# Side-chain changes in a minibinder against an ASCH domain-containing protein

The target was an ASCH domain-containing protein from Planctomycetota.

Target sequence: MLLMKKAFFEAIRSGRKTVTLRCWRHQRVAPGQVHTVPGLGKVRIESVEAVRLSSVTDADAAADGFRSVAELRKALKKMYPSLRRAGGRGQVYAVRFTFLDKTAPKAKSRRPKSP

Starting binder sequence: QLKKEDKSQFKILWNIYKKEGKKFLKKIAEELDGPKVYKFIIKKGGVLTRKEFKEIYKKYILKQ

The predicted pose of the binder on its target:
């Protein structure tokens, strides 16, 4: 199970949001796992990387649905008290995922569709 | 008043809580890293009314 803010649901459905940063004390998901996002659907975990908050890039921030890494860091520190205390040395998990369309074609070919 | 997507998400989470009890509340507190959520769960002994659970949903899950 992964909790996502409903404000990100459309971005997840469209593929604009493919990353979520989590301030966990230990890794809670692993690559290859399928998790339910309550109220939205299922995601497959593609990768999990433990990184320092100071190492998060603008590309990561964009994939998480933020306009900049500064905006993302500010939001994470506001949400996670442990991260406020640790600052830029605080550890976060960069969780990359794919939203699974419950109505997606069942094709398993190297080309998912041919228009 | 909750939007359609929020109402659907709340119902799913409430049903999971009814099934799993405080095991589910521990998962929520760990995911949110929220000392206030954890303290509130301990104070209630892991037993929340639907109204109390809705307060956690609105304040810590839906809020951003």
């Amino acid at each position: 199970m992964l909790l996502m803010k409903k404000a990100f649901f459309e971005a997840i459905r469209s593929g604009r949001k493919t990353v979520t940063l989590r301030c966990w004390r230990h890794q809670r998901v692993a690559p290859g796992q399928v998790h339910t996002v309550p109220g939205l659907g299922k995601v497959r975990i593609e990768s999990v990387e433990a990184v320092r908050l100071s190492s998060v890039t603008d590309a990561d921030a964009a994939a998480d649905g933020f306009r900049s890494v500064a905006e993302l860091r500010k939001a994470l520190k506001k949400m996670y008290p442990s991260l406020r205390r640790a600052g830029g040395r605080g550890q976060v998990y960069a969780v990359r995922f794919t939203f699974l369309d419950k109505t997606a074609p069942k094709a398993k070919s190297r080309r998912p569709k041919s228009p | 008043q909750l939007k359609k997507e929020d109402k659907s998400q709340f119902k799913i989470l409430w049903n999971i809580y009814k099934k799993e009890g405080k095991k589910f509340l521990k998962k929520i507190a760990e995911e949110l890293d929220g000392p206030k959520v954890y303290k509130f769960i301990i104070k209630k002994g892991g037993v929340l009314t639907r109204k109390e659970f809705k307060e956690i949903y609105k304040k810590y899950i839906l809020k951003q």

All structures and binding outcomes were computed predictions, and none was tested experimentally.

## 1. E31S

In the starting template, binder E31 on helix 2 lay against target L2 and L3, hydrogen-bonded to the L3 backbone and formed a salt bridge with R22. The serine variant ranked about the same and was not kept. S31 lost the salt bridge but bonded to the target's M1 and L3 backbones and, through its own backbone, to W24, which may have compensated.

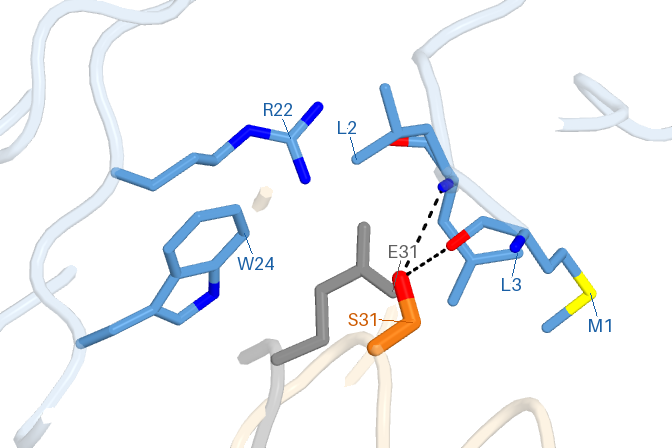
E31S near target M1, L3, R22 and W24, with the old side chain gray, the new one orange and target residues blue. Here and below, any dashes link polar atoms that lie close in one sampled model; the description keeps to bonds found in a majority of the models.

## 2. Q9E

Binder Q9, on helix 1, hydrogen-bonded to the target's M4 backbone. Glutamate here was expected to reduce affinity. The variant could not be placed reliably, but losing the amide's hydrogen-bond donor is a possible cause.

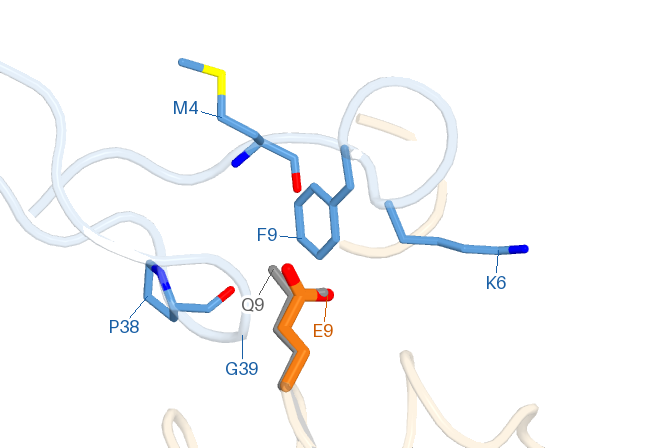
Q9E overlaid on the template's pose, near target M4, K6 and F9.

## 3. K3S+E31D

Binder loop residue K3 had no stable target contact, whereas E31 engaged target L2, L3 and R22. This variant was predicted to bind better and became the template. S3 remained unengaged. D31 preserved the glutamate's contacts, and backbone hydrogen bonds formed from D31 to target W24 and from binder E30 to target R28. The shorter acid may have drawn helix 2 closer, although neither change was tested alone.

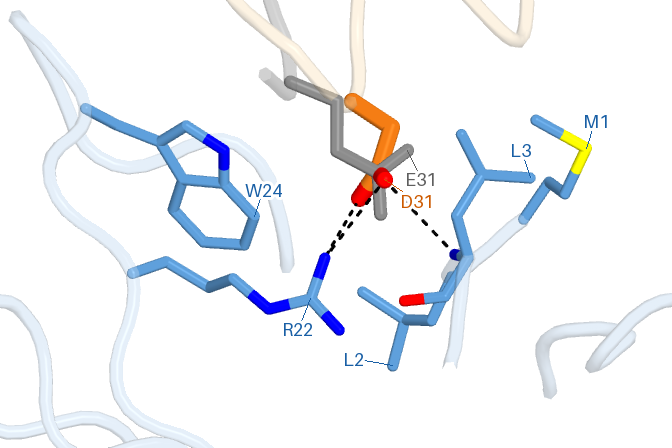
E31D beside target L2, L3, R22 and W24.

## 4. D31Y+D33E

Binder D31 paired with target R22. In the following loop, D33 rested against target W24, formed salt bridges with R25 and R28, and bonded to the R25 backbone. The double change ranked worse. No dependable binding geometry emerged, so either the bulky ring or the longer acid could have disturbed the fit.

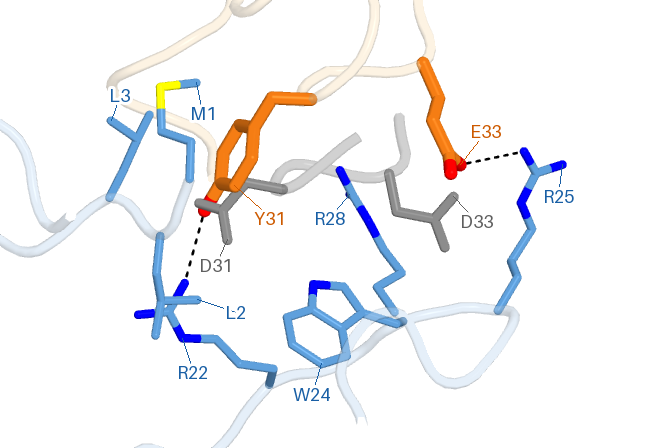
D31Y+D33E with target L3, R22, W24, R25 and R28.

## 5. S8W

On helix 1, binder S8 touched and hydrogen-bonded to target K6. The tryptophan variant was predicted to bind worse. W8 lay against target G39 instead, apparently a poor exchange for the polar contact.

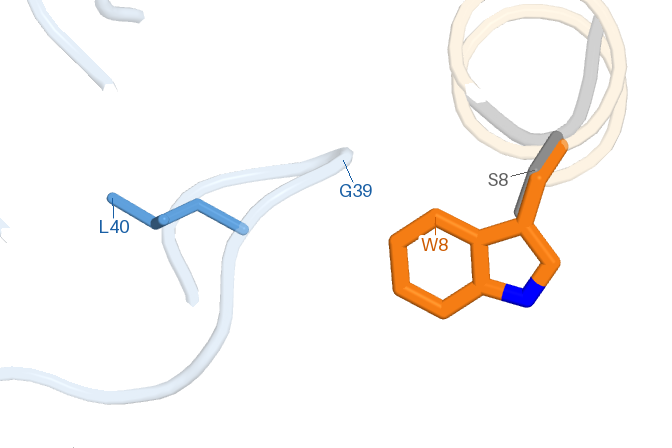
S8W near target G39 and L40, with the old binder overlaid on the new pose.

## 6. Q9H+K63Y

Binder Q9 bonded to the target's M4 backbone, while K63 on helix 4 only grazed target M79. Together the changes were expected to enhance affinity, and both were carried forward. H9 settled against target K5, K6 and F9, and Y63 against target K78 and M79. Binder Q64 gained contact with target L3 and M4, while binder S8 stopped packing against target K6. Broader packing by either ring could account for the gain.

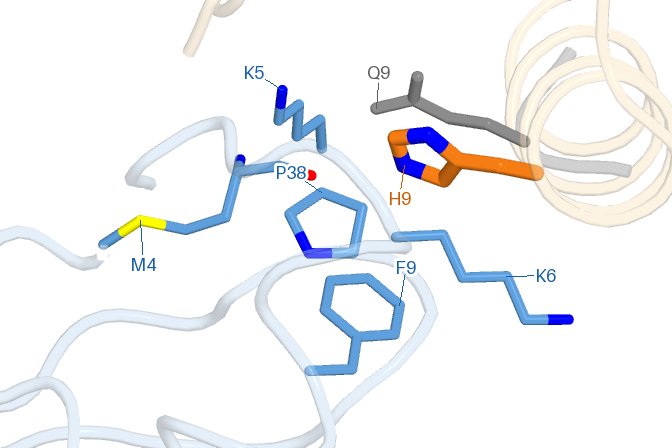
Q9H among target M4, K5, K6 and F9.

## 7. Y63H

The newly introduced binder Y63 leaned on target K78 and M79. Histidine ranked better and entered the template. H63 only brushed target K5 and M79, but neighbouring binder Q64 now reached target R22. The smaller ring may have let the binder's C-terminus settle more favorably.

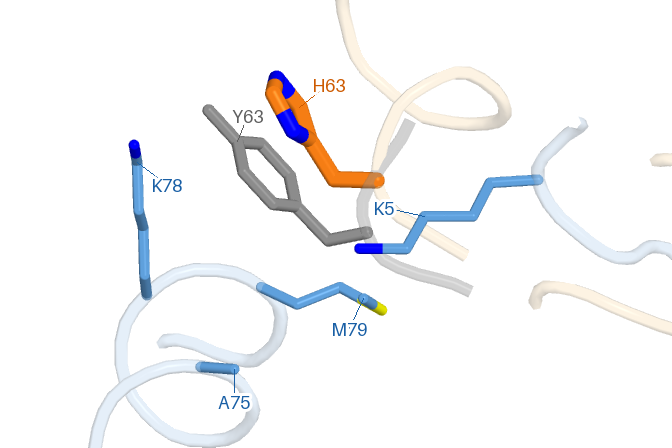
Y63H near target K5, K78 and M79.

## 8. I28V+H63Y

Binder I28 on helix 2 contacted target L3, and H63 lightly touched target K5 and M79. Predicted binding was essentially unchanged, so the template stood. V28 still met target L3 and Y63 packed against target M79, while binder Q64 lost target R22. Because tyrosine had ranked below histidine before, valine may have offset a cost, though the contacts did not show how.

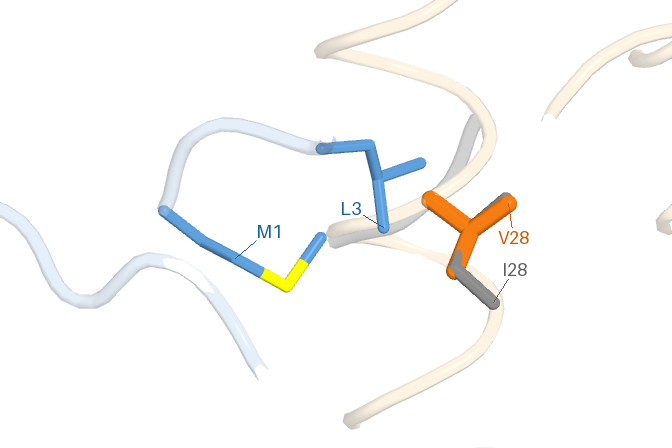
I28V beside target M1 and L3.

## 9. E5I+D31V

Binder E5 on helix 1 lay against target K6, and D31 bonded to target R22 and the L3 backbone. The variant ranked far worse. I5 still touched target K6, and V31 met target M1, L2 and L3 but made neither of the aspartate's side-chain bonds. Removing acids beside basic target residues was probably costly, but the two effects could not be separated.

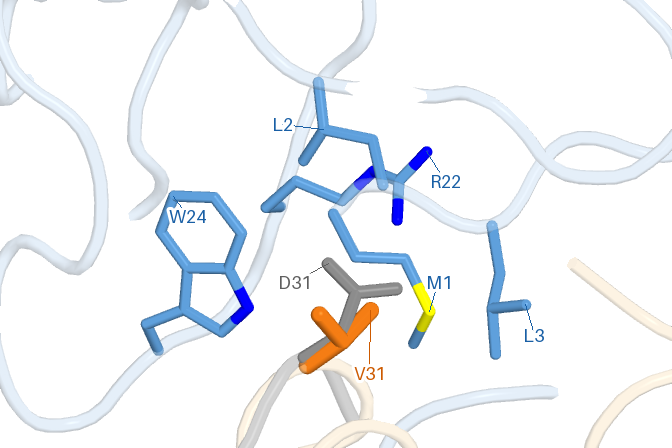
D31V with target M1, L2, L3, R22 and W24.

## 10. D31F

Here binder D31, which engaged target L2, L3, R22 and W24, was changed alone. Phenylalanine was expected to reduce affinity sharply. The ring lay against target L3, M4 and R22 without the former polar bonds, the binder shifted, and its E30 lost the bond to target R28. Since serine had been tolerated without a salt bridge, bulk and lost hydrogen bonds offered a likelier explanation than charge alone.

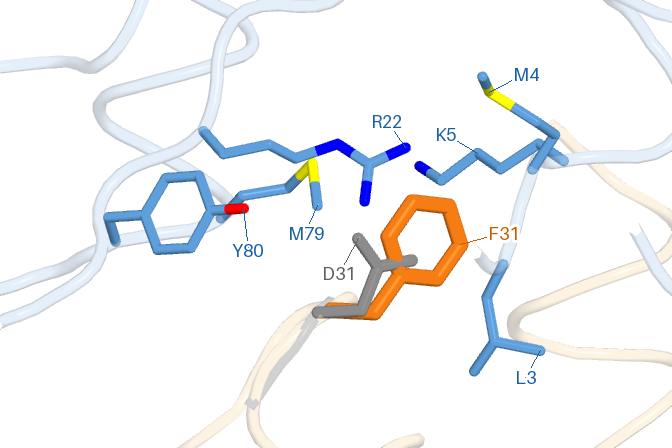
D31F near target L3, M4 and R22, with the old binder overlaid on the new pose.

## 11. L13M+D31R

Binder L13 on helix 1 touched target P38, and D31 formed its salt bridge with target R22. The pair was predicted to bind far worse. M13 retained the P38 contact. R31 bonded to the target's M1 backbone and W24 but lost L2, L3 and R22, and binder I61 also left target L3. A long cation near target R22 was the more plausible cause, although it was not isolated.

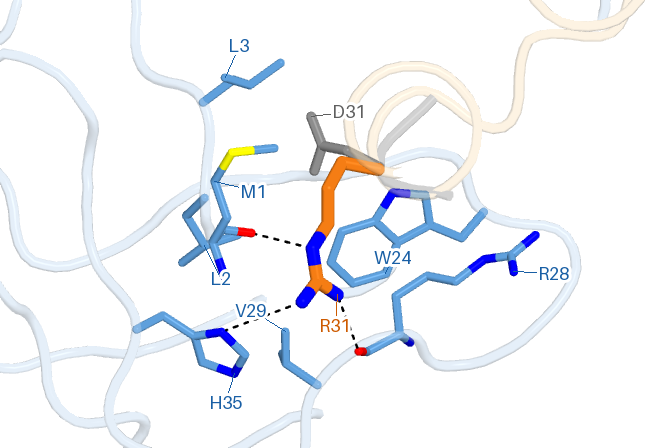
D31R with target M1, L2, L3 and W24.

## 12. E5L+I16S

On helix 1, binder E5 contacted target K6, and I16 skimmed target P38. This variant ranked far below the template. L5 stayed against target K6, S16 had no lasting contact, and binder H9 gained a bond to the target's M4 backbone. These contacts did not explain so large a drop; lost charge attraction or a destabilized helix might have contributed.

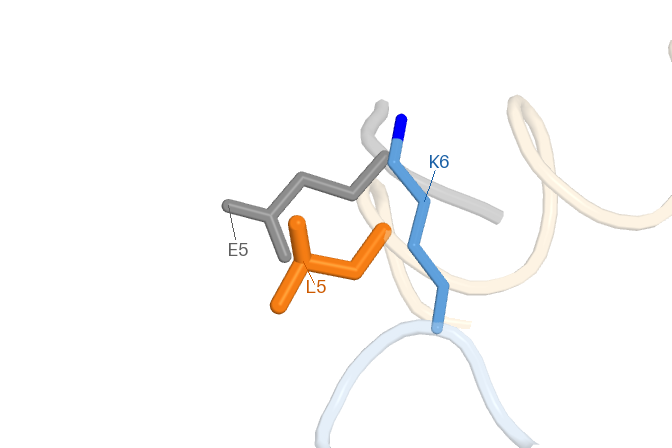
E5L beside target K6.

## 13. D31N+L32Y

Binder D31 and its helix 2 neighbour L32 both touched target L3, with D31 also pairing with target R22. The changes were expected to reduce affinity. N31 kept a similar network, with a hydrogen bond replacing the salt bridge, and Y32 additionally reached target M79. Binder Q64 lost target L3 and R22. Either the missing charge or crowding by tyrosine could have been responsible.

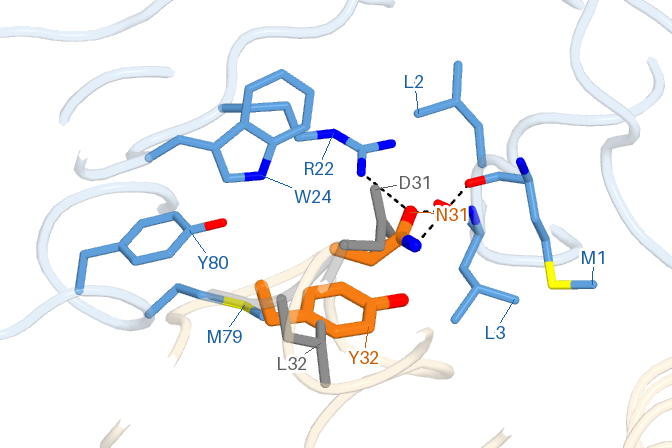
D31N+L32Y among target L3, R22, W24 and M79.

## 14. G34R

Binder G34, in the loop after helix 2, had no persistent contact with the target. With arginine the design was predicted to bind better, and it became the template. R34 hydrogen-bonded to the target's M79 backbone and lay against Y80, probably helping by extending the interface to a surface glycine could not reach.

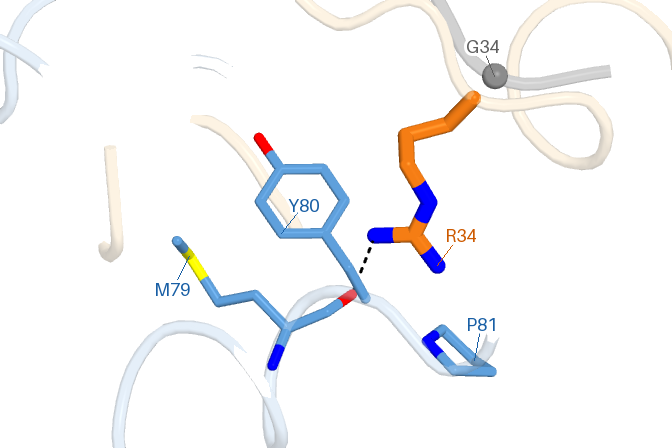
G34R near target M79, Y80 and P81.

## 15. R34P

Binder R34 linked the loop to target M79 and Y80. Proline ranked far worse. P34 scarcely reached target M79, the binder moved, and its Q64 lost target L3 and R22. Besides removing the arginine's contacts, proline may have distorted the loop.

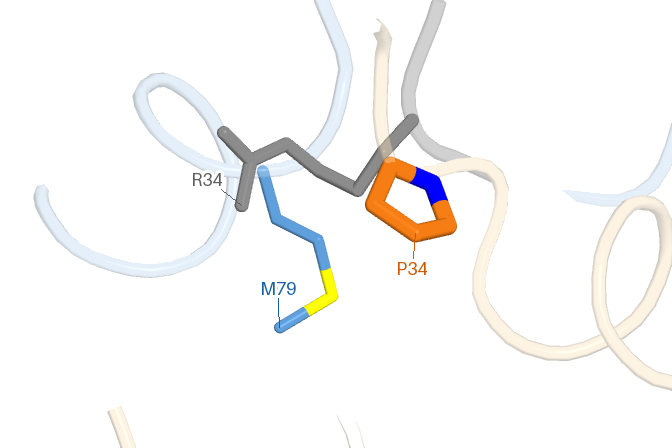
R34P beside target M79, with the old binder overlaid on the new pose.

## 16. Q64M

The binder's terminal Q64 rested against target L3 and R22. Methionine left predicted affinity about the same and was not adopted. M64 kept both contacts and added target M4, while binder F24 and R34 reached target P38 and P81, respectively. The extra packing apparently added little.

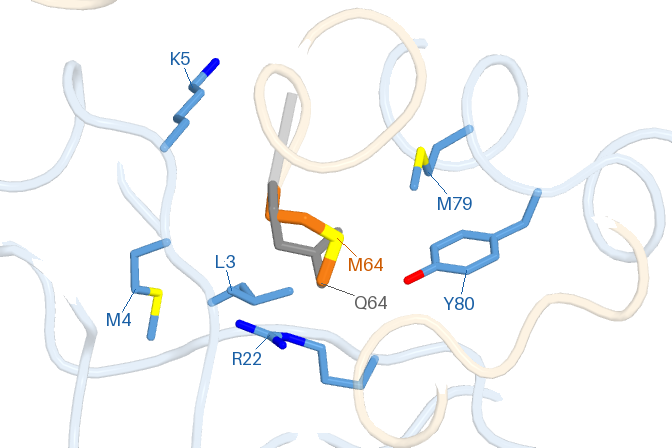
Q64M with target L3, M4 and R22.

## The final design and what the predictions favored

The best design was variant 14, carrying K3S+Q9H+E31D+G34R+K63H. It ranked far better than the start, and its interface was modelled with confidence.

Final binder sequence: QLSKEDKSHFKILWNIYKKEGKKFLKKIAEDLDRPKVYKFIIKKGGVLTRKEFKEIYKKYILHQ

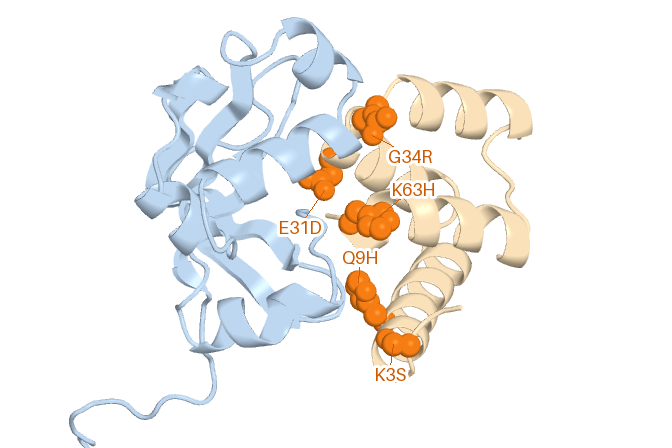
The final complex, with the target pale blue, the binder pale orange and side chains differing from the start as orange spheres.

The predictions favored short acids at the centre of the interface: binder D31 against target R22 and the L3 backbone, and binder D33 against target R25 and R28. Hydrophobic binder residues surrounded them, with I28, L32 and I61 on target L3, F24 on target M1, and I12 and L13 on target G39 and P38. At the binder's periphery, the preferred combination was histidine at 9 and 63 and arginine at 34, while position 64 accepted glutamine or methionine.

The predictions disfavored bulk at binder position 31, proline at 34, glutamate at 9 and tryptophan at 8. Valine, arginine or asparagine at 31 and hydrophobic replacements for E5 also appeared in poorer variants, though only alongside other changes. Added contacts alone did not reliably improve predicted binding.